# Nanobody mutations against a Paenibacillus DUF3006 domain-containing protein

The target is a DUF3006 domain-containing protein from Paenibacillus.

Target sequence: MKGIVDRIEGKYYVIEIAGVMTDVPRSQVAAGVKAGHAVEQQKGIWVTDAAATKERESRIKRLMKDVWAD

Starting nanobody, numbered sequentially along the chain: QVQLVESGGGLVQPGGSLRLSCAASGFTSYIAFMAWFRQAPGKEREGVSWLMKRDGSTTYVDSVKDRFTISRHNANNTVYLQMNMLKPEDTAIYYCAAIAVGLRPGSSSDGLYWGQGTQVTVSS

Predicted starting complex, target first:
């Protein structure tokens, strides 16, 4: 199961899974997971997908150039 | 339907304050970046302030630094621009912009989006 971390609130991570915001207890999230990370659930624990996160960051950077394009 | 809607503009005296809001709706992709731009009559549109959702970092152009504050609502995709110590040169249409990027390329909501703008006029 895959998602994107939307934000971190107190004892919960809010993860977007298939377009639905889901509250996930911090105990089910691996260390180092941050907002904006692409994540995958492995044996009940959400872990950062580094390759997907990097690929998404590249798409964001490309679109940011379009915001500043003259 | 994906929309960015600005509100909070108006007429204010020099030295006054306004708070702009930008509400995002209809997005099925993660909004990674939100920004405020402005365009004064006869001038090119310029960036004012922007926020990266990943780490919460904020950036301001020098002309508004220490006077404007960008922030976001914790529970939704709304971003604010608190504008203090307003000057006549701040008069412009203020636009909200957002970058949405889903988990996979090609999401129907992926892309760069602009709002319709809200007028801010600073005049005595």
């Amino acid at each position: 199961m895959k998602g994107i971390v939307d934000r971190i609130e107190g004892k919960y991570y809010v993860i977007e899974i298939a377009g639905v915001m889901t509250d996930v207890p911090r105990s089910q999230v691996a260390a180092g997971v941050k907002a904006g990370h692409a994540v995958e659930q492995q044996k009940g624990i959400w872990v950062t997908d580094a390759a997907a996160t990097k690929e998404r960051e590249s798409r964001i950077k490309r679109l940011m150039k379009d915001v500043w394009a003259d | 339907q994906v929309q960015l809607v600005e509100s909070g503009g108006g007429l204010v005296q020099p030295g006054g304050s306004l708070r702009l809001s930008c509400a995002a709706s209809g997005f099925t992709s993660y909004i990674a970046f939100m920004a405020w731009f402005r365009q004064a009559p006869g001038k090119e549109r310029e960036g004012v302030s922007w926020l990266m959702k990943r780490d919460g970092s904020t950036t301001y152009v020098d002309s508004v630094k220490d006077r404007f504050t960008i922030s976001r609502h914790n529970a939704n995709n709304t971003v604010y621009l608190q504008m203090n110590m307003l000057k006549p040169e701040d008069t412009a249409i203020y636009y909200c912009a957002a970058i949405a990027v889903g988990l996979r390329p090609g999401s129907s909501s992926d892309g760069l989006y602009w709002g319709q703008g809200t007028q801010v006029t600073v005049s005595s």

The structures and mutation effects described here are all computed, and no binding was measured.

## S29N and W50Y

Together, S29N and W50Y are predicted to be harmless. In CDR1, N29 only grazes target E16, as the serine did. In CDR2, Y50 keeps the tryptophan's contact with target W68 and adds M64, suggesting that either aromatic ring suits this hydrophobic patch on the helix. Binder I99 loses contact with target V67, and the starting design remains the baseline.

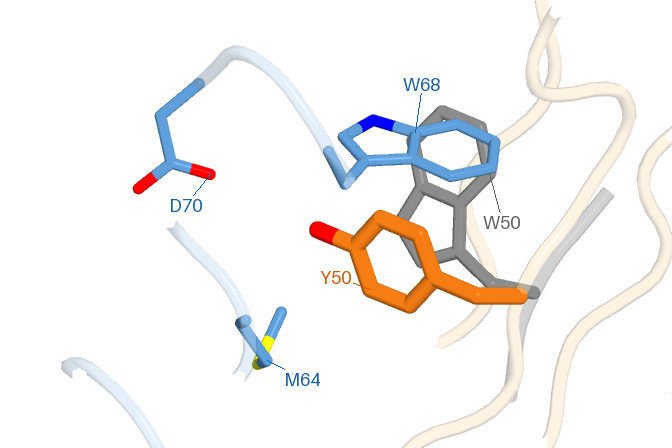
W50Y beside target M64, W68 and D70, with the old side chain in gray, the new one in orange and target residues in blue. In every panel, a dashed line is a polar contact in that particular model; the discussion ignores those that don't recur across predictions.

## F33Y and P105D

The F33Y and P105D mutant is predicted to be harmful. In the baseline, CDR1's F33 rests on target M64 and CDR3's P105 on target E55 and R59, but the mutant cannot be placed reliably. A hydroxyl beside methionine or a carboxylate near E55 could be responsible, and neither mutation is carried forward.

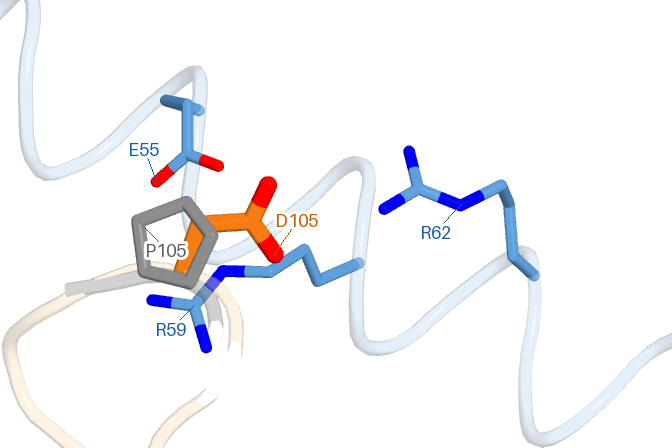
P105D with target E55, R59 and R62.

## A32I and L112Y

Combining A32I with L112Y is predicted to be harmless. The larger I32 in CDR1 reaches target M64 as well as I60. In CDR3, Y112 keeps the contact with target V67 and hydrogen-bonds to the backbone of D66. Losses may offset these gains, since binder F37 leaves target V67 and binder I99 leaves M64. The baseline is unchanged.

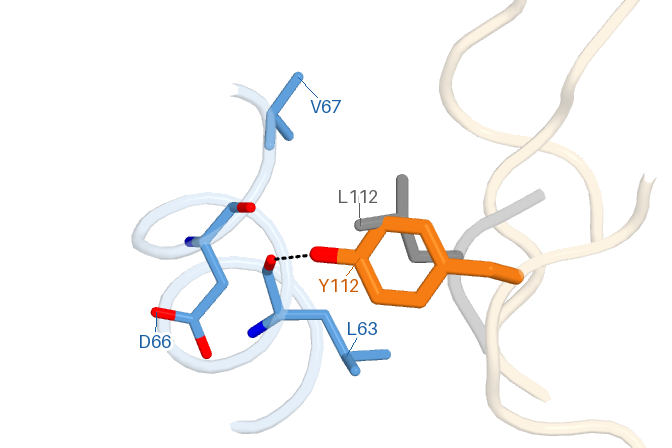
L112Y with target L63, D66 and V67.

## R104E and L112V

R104E and L112V, both in CDR3, are predicted to be helpful as a pair. Binder R104 held a positive charge close to target K2, whereas glutamate forms a salt bridge there and keeps the backbone hydrogen bond to target R59. The compact V112 touches target L63 as well as V67. Either relief of repulsion or a closer hydrophobic fit could explain the gain. This mutant becomes the baseline.

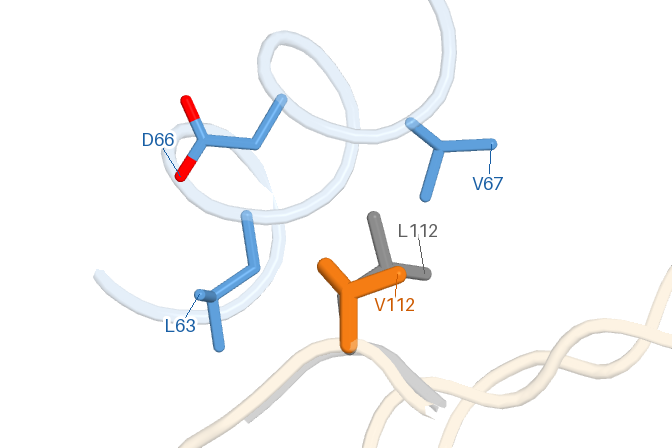
L112V with target L63, D66 and V67.

## F33L and V112L

Pairing F33L with V112L is predicted to be harmful. Binder L33 still meets target M64, but the restored L112 touches only V67 and gives up L63. Binder I99 also loses target V67, while W50 replaces M52 against target M64. Looser packing along the helix is a plausible cause, and the pair is set aside.

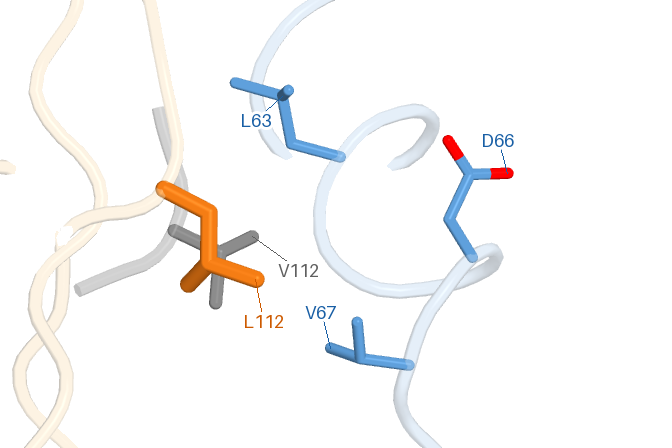
V112L with target L63, D66 and V67.

## V101D and V112L

With V101D and V112L, the predicted effect is very harmful. Binder V101, in CDR3, lay against target R56, R59 and I60, and V112 against L63 and V67. This mutant changes two helix contacts at once and has no dependable modelled position, so the contribution of each is unclear. The baseline stands.

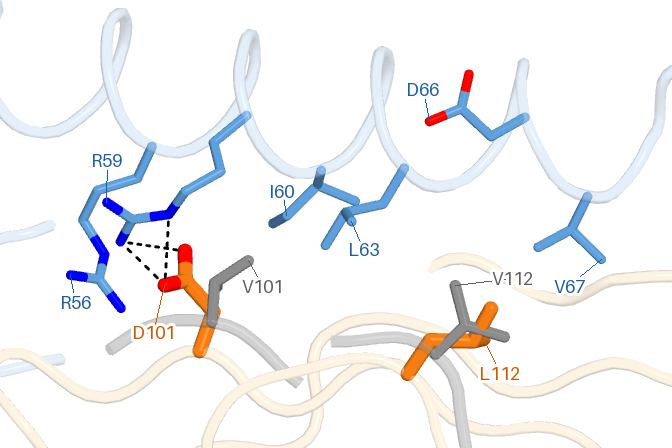
V101D and V112L with target R56, R59, I60, L63, D66 and V67.

## V101S and D110L

The CDR3 mutations V101S and D110L are predicted to be harmful. S101 trades the valine's packing for a hydrogen bond to target R56. L110 lies against target R59 and I60, but the aspartate's salt bridge with R59 is gone. The nanobody shifts, bringing its R54 near the like-charged target K61, and the poorer charge pairing may explain the result. Neither mutation is kept.

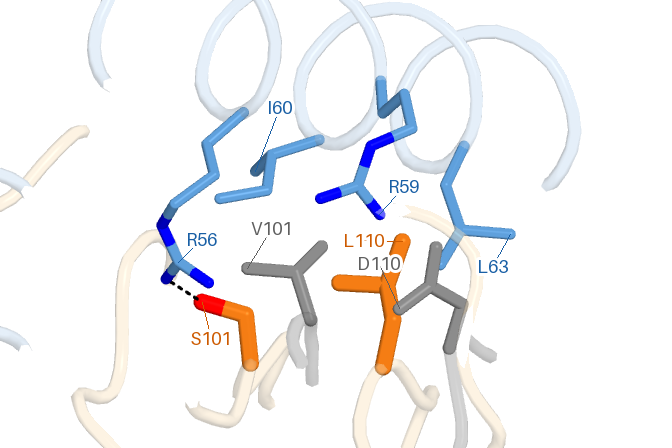
V101S and D110L with target R56, R59, I60 and L63.

## R54W and V101Y

Introducing R54W and V101Y is predicted to be very harmful, and the baseline stays. CDR2 loses the arginine that formed a salt bridge with target E57, and a large ring replaces the valine beside target R56, R59 and I60. No convincing complex emerges, so crowding at binder position 101 is only a possible explanation.

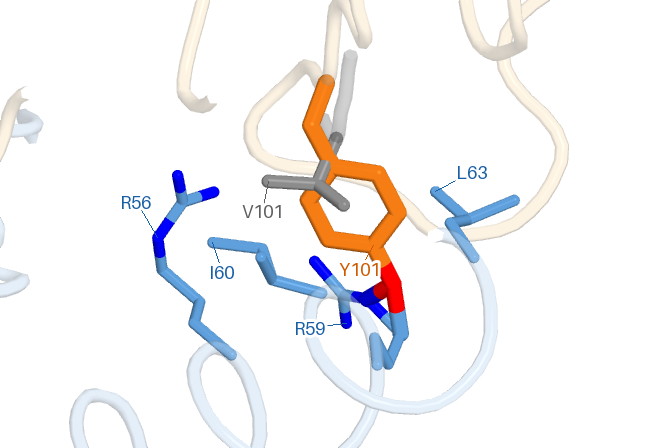
V101Y with target R56, R59, I60 and L63.

## L103E and D110N

For L103E with D110N, the prediction is harmful. CDR3's L103 packed against target strand residues K2 and I4 and made a backbone hydrogen bond to R59, while E103 merely brushes R56 and R59. Binder N110 reduces a salt bridge with target R59 to a hydrogen bond. The strand surface probably prefers a hydrophobic partner, though either change could matter, and both are dropped.

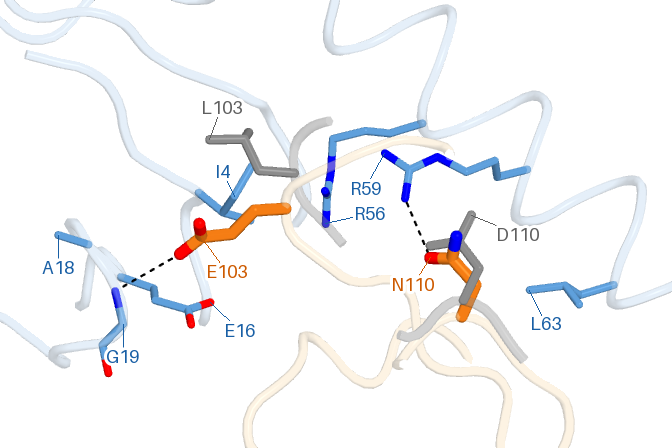
L103E and D110N with target I4, E16, R56 and R59.

## S107E and V112N

S107E plus V112N, in CDR3, is predicted to be harmful. Binder position 107 makes no consistent target contact before or after. N112 retains target V67 but loses L63, and its polar amide is likely a poor match for these aliphatic side chains. Binder G102 also loses its backbone hydrogen bond to target R56. The baseline holds.

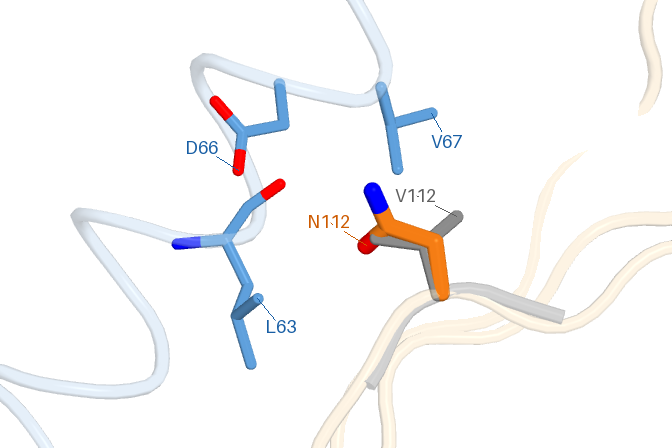
V112N with target L63, D66 and V67.

## L103G and G111D

Making L103G and G111D in CDR3 is predicted to be harmful. G103 has no side chain to cover target K2 and I4, and it loses the backbone hydrogen bond to R59. Binder D111 only skims target L63, like the glycine before it. The lost leucine again looks the likelier cause, and the mutant is not adopted.

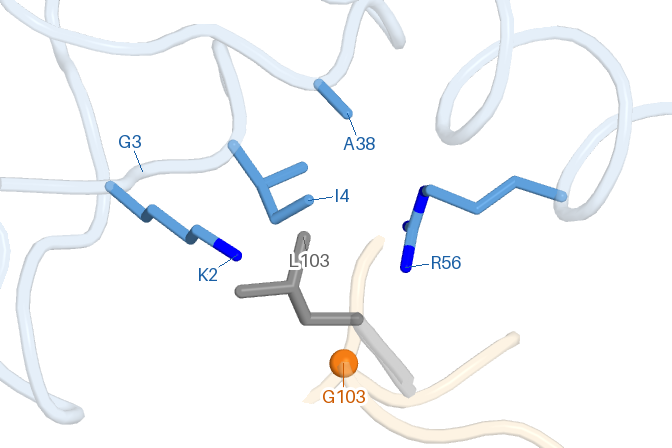
L103G with target K2, G3 and I4.

## R54W and G102I

The combination of R54W and G102I is predicted to be harmful. Binder W54 settles against target A35, G36 and I60 at the expense of the salt bridge with E57. In CDR3, I102 keeps the glycine's backbone hydrogen bond to target R59 but loses the one to R56. The new packing apparently does not repay the lost polar contacts, so the baseline is retained.

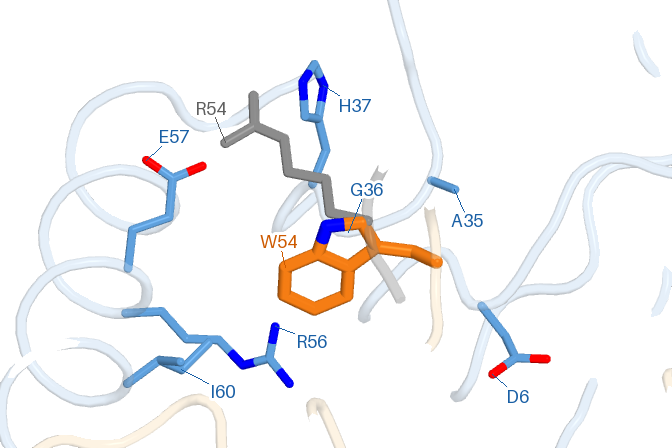
R54W with target A35, G36, E57 and I60.

## A32Y and P105H

A32Y alongside P105H is predicted to be harmful. Binder A32 sat against target I60 and binder P105 against target E55, and with both replaced the nanobody's placement is uncertain. Tyrosine may be too large where isoleucine fitted, or CDR3 may depend on the proline's rigidity. Both mutations are discarded.

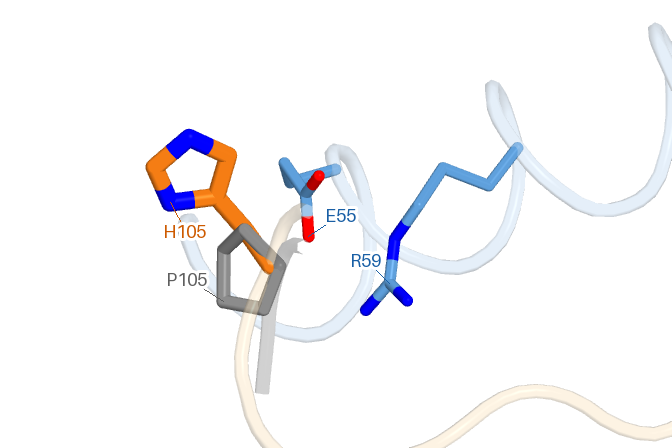
P105H with target E55 and R59.

## V101F and E104Y

Together, V101F and E104Y are predicted to be very harmful. The mutations put another bulky ring where binder V101 met target R56, R59 and I60, and remove the charge that paired with target K2. Crowding and the lost salt bridge are both candidates, but there is no trustworthy pose to check them against. The baseline does not change.

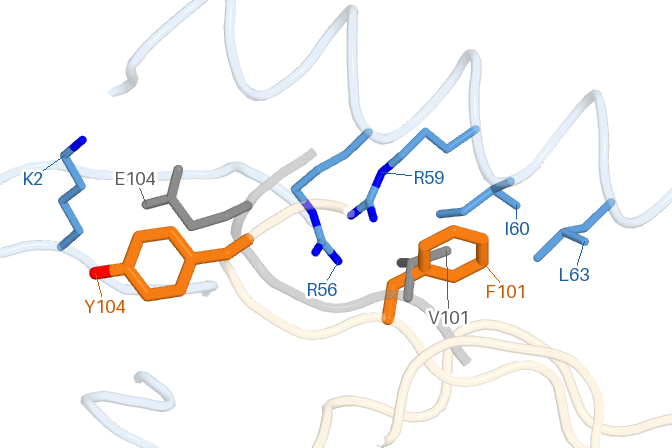
V101F and E104Y with target K2, R56, R59 and I60.

## Y30W and G102S

The mutant carrying Y30W and G102S is predicted to be harmless. CDR1's W30 keeps the tyrosine's contacts with target I4 and G36 and adds packing and a hydrogen bond with D6. Binder S102 preserves the backbone hydrogen bonds to target R56 and R59. An aromatic ring at 30 and a small residue at 102 seem to maintain the fit, but without a clear gain the baseline stays.

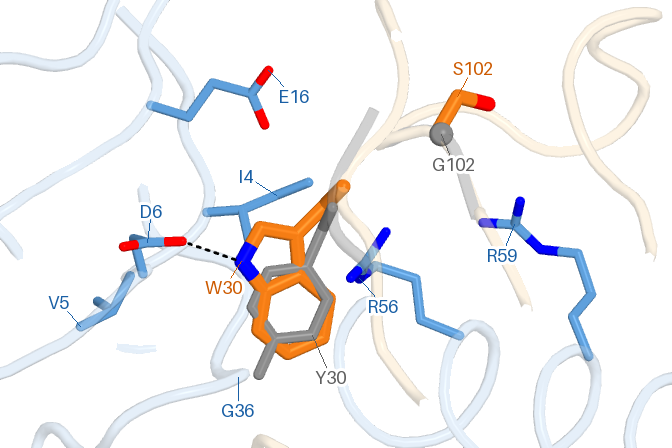
Y30W and G102S with target I4, D6, G36, R56 and R59.

## G102E and L103D

Placing G102E and L103D side by side is predicted to be very harmful. The original binder residues made backbone hydrogen bonds to target R56 and R59, with the leucine also covering K2 and I4. The mutant has no well-defined docking position. Nearby positive charges apparently cannot compensate for disturbing this part of CDR3, and the pair is rejected.

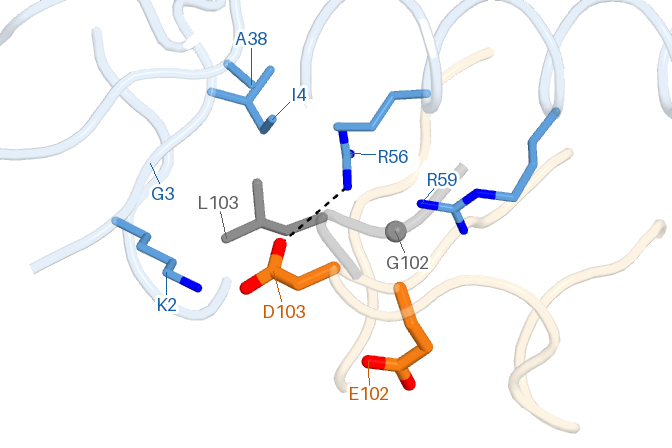
G102E and L103D with target K2, I4, R56 and R59.

## F33L and V101D

Bringing F33L and V101D together is predicted to be very helpful, and this mutant becomes the baseline. Binder D101 forms salt bridges with target R56 and R59, while L33 now touches target I60 as well as M64. The nanobody shifts so that its A35 and F37 also reach target M64, although its K53 loses a salt bridge with target D6.

Each mutation was earlier predicted to be harmful when paired with V112L. That reversion may have been the problem, or the two may need each other, with L33 covering the I60 surface that V101 vacates. Neither was tried alone.

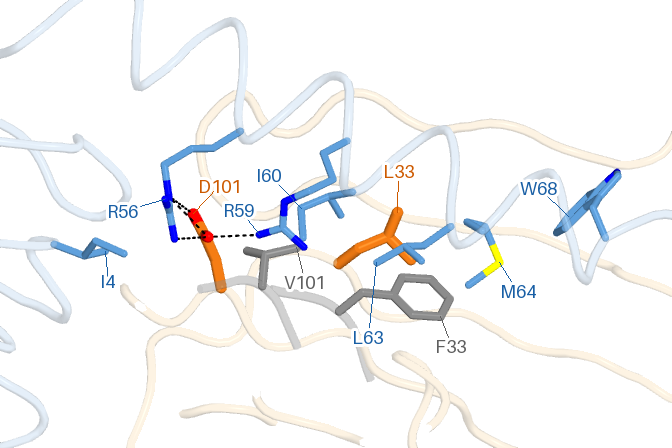
F33L and V101D with target R56, R59, I60 and M64.

## Y30R and G102R

Against the new baseline, Y30R with G102R is predicted to be harmful. Binder R30 keeps target D6 and G36 but loses I4 and A35. R102 gains a salt bridge with target E16 and gives up the backbone hydrogen bond to R56. Binder L103 also leaves target G3 and I4, so uncovering the strand probably outweighs the new charge pair. Neither mutation is retained.

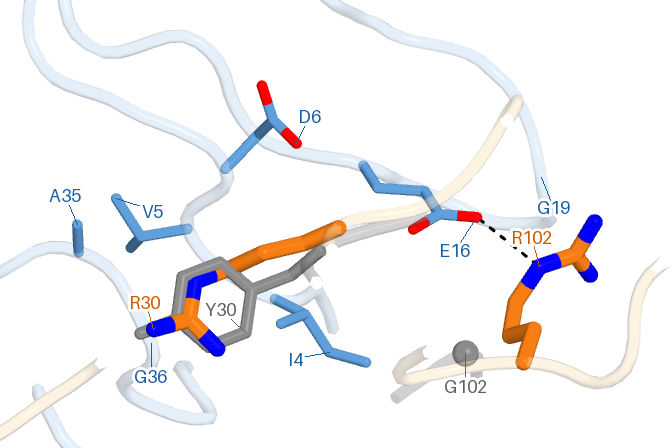
Y30R and G102R with target I4, D6, E16, A35 and G36.

## S29L and Y30R

S29L combined with Y30R is predicted to be very harmful. L29 loses the serine's hydrogen bond to target E16 and finds no stable replacement. Binder R30 still touches target I4 and forms a salt bridge with E16, but it leaves D6, A35 and G36 and approaches the positive R56. Repulsion and lost ring packing likely both contribute, and the baseline is kept.

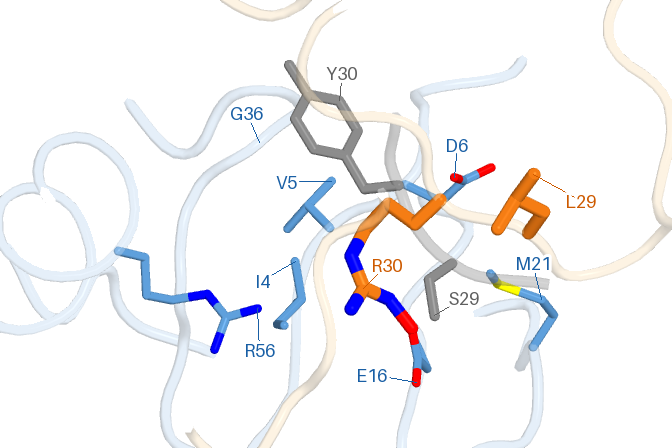
S29L and Y30R with target I4, D6, E16, G36 and R56.

## The best design and what the target favors

The best design carries F33L, V101D, R104E and L112V. It is predicted to be a large improvement on the start, with a confidently modelled interface.

Final sequence: QVQLVESGGGLVQPGGSLRLSCAASGFTSYIALMAWFRQAPGKEREGVSWLMKRDGSTTYVDSVKDRFTISRHNANNTVYLQMNMLKPEDTAIYYCAAIADGLEPGSSSDGVYWGQGTQVTVSS

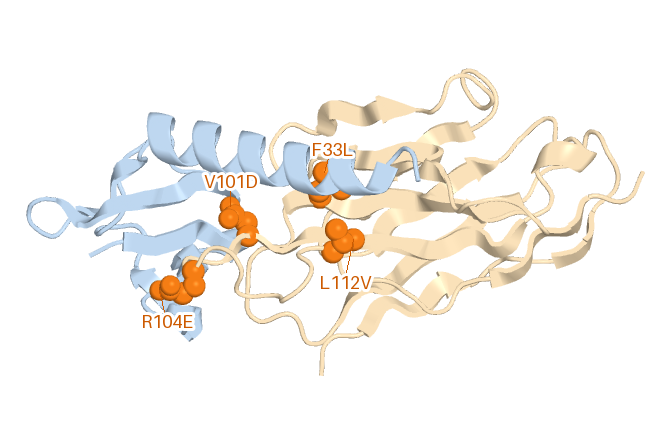
The whole final complex, with the target in pale blue, the binder in pale orange and side chains that differ from the start as orange spheres.

The predictions favor hydrophobic coverage of the target's helical stretch of I60, L63, M64, V67 and W68. Binder A32, L33, A35, F37, W50, I99, V112 and W114 provide it, and binder G47 adds a backbone hydrogen bond with target W68. Valine at 112 appears preferable to leucine or asparagine, although it touches only target V67 in the final model.

The helix's charged residues favor specific partners: binder D101, in the company of L33, for target R56 and R59, and binder R54 for target E57. E104 removes a positive charge that lay near target K2, but its salt bridge is absent from the final model, so that contact is less certain.

On the target's strands, the predictions favor an aromatic ring at binder position 30 over target I4, D6 and G36, and leucine at 103 against target G3, I4 and I17. Binder S29 supplies a hydrogen bond to target E16, and glycine or serine at 102 preserves the backbone bond to target R56.

Since the mutations came in pairs, the cautions are inferences. In the binder, the predictions argue against aromatic rings at 101, long or branched side chains at 102, acids or glycine at 103, arginine at 30, and replacing R54 or P105.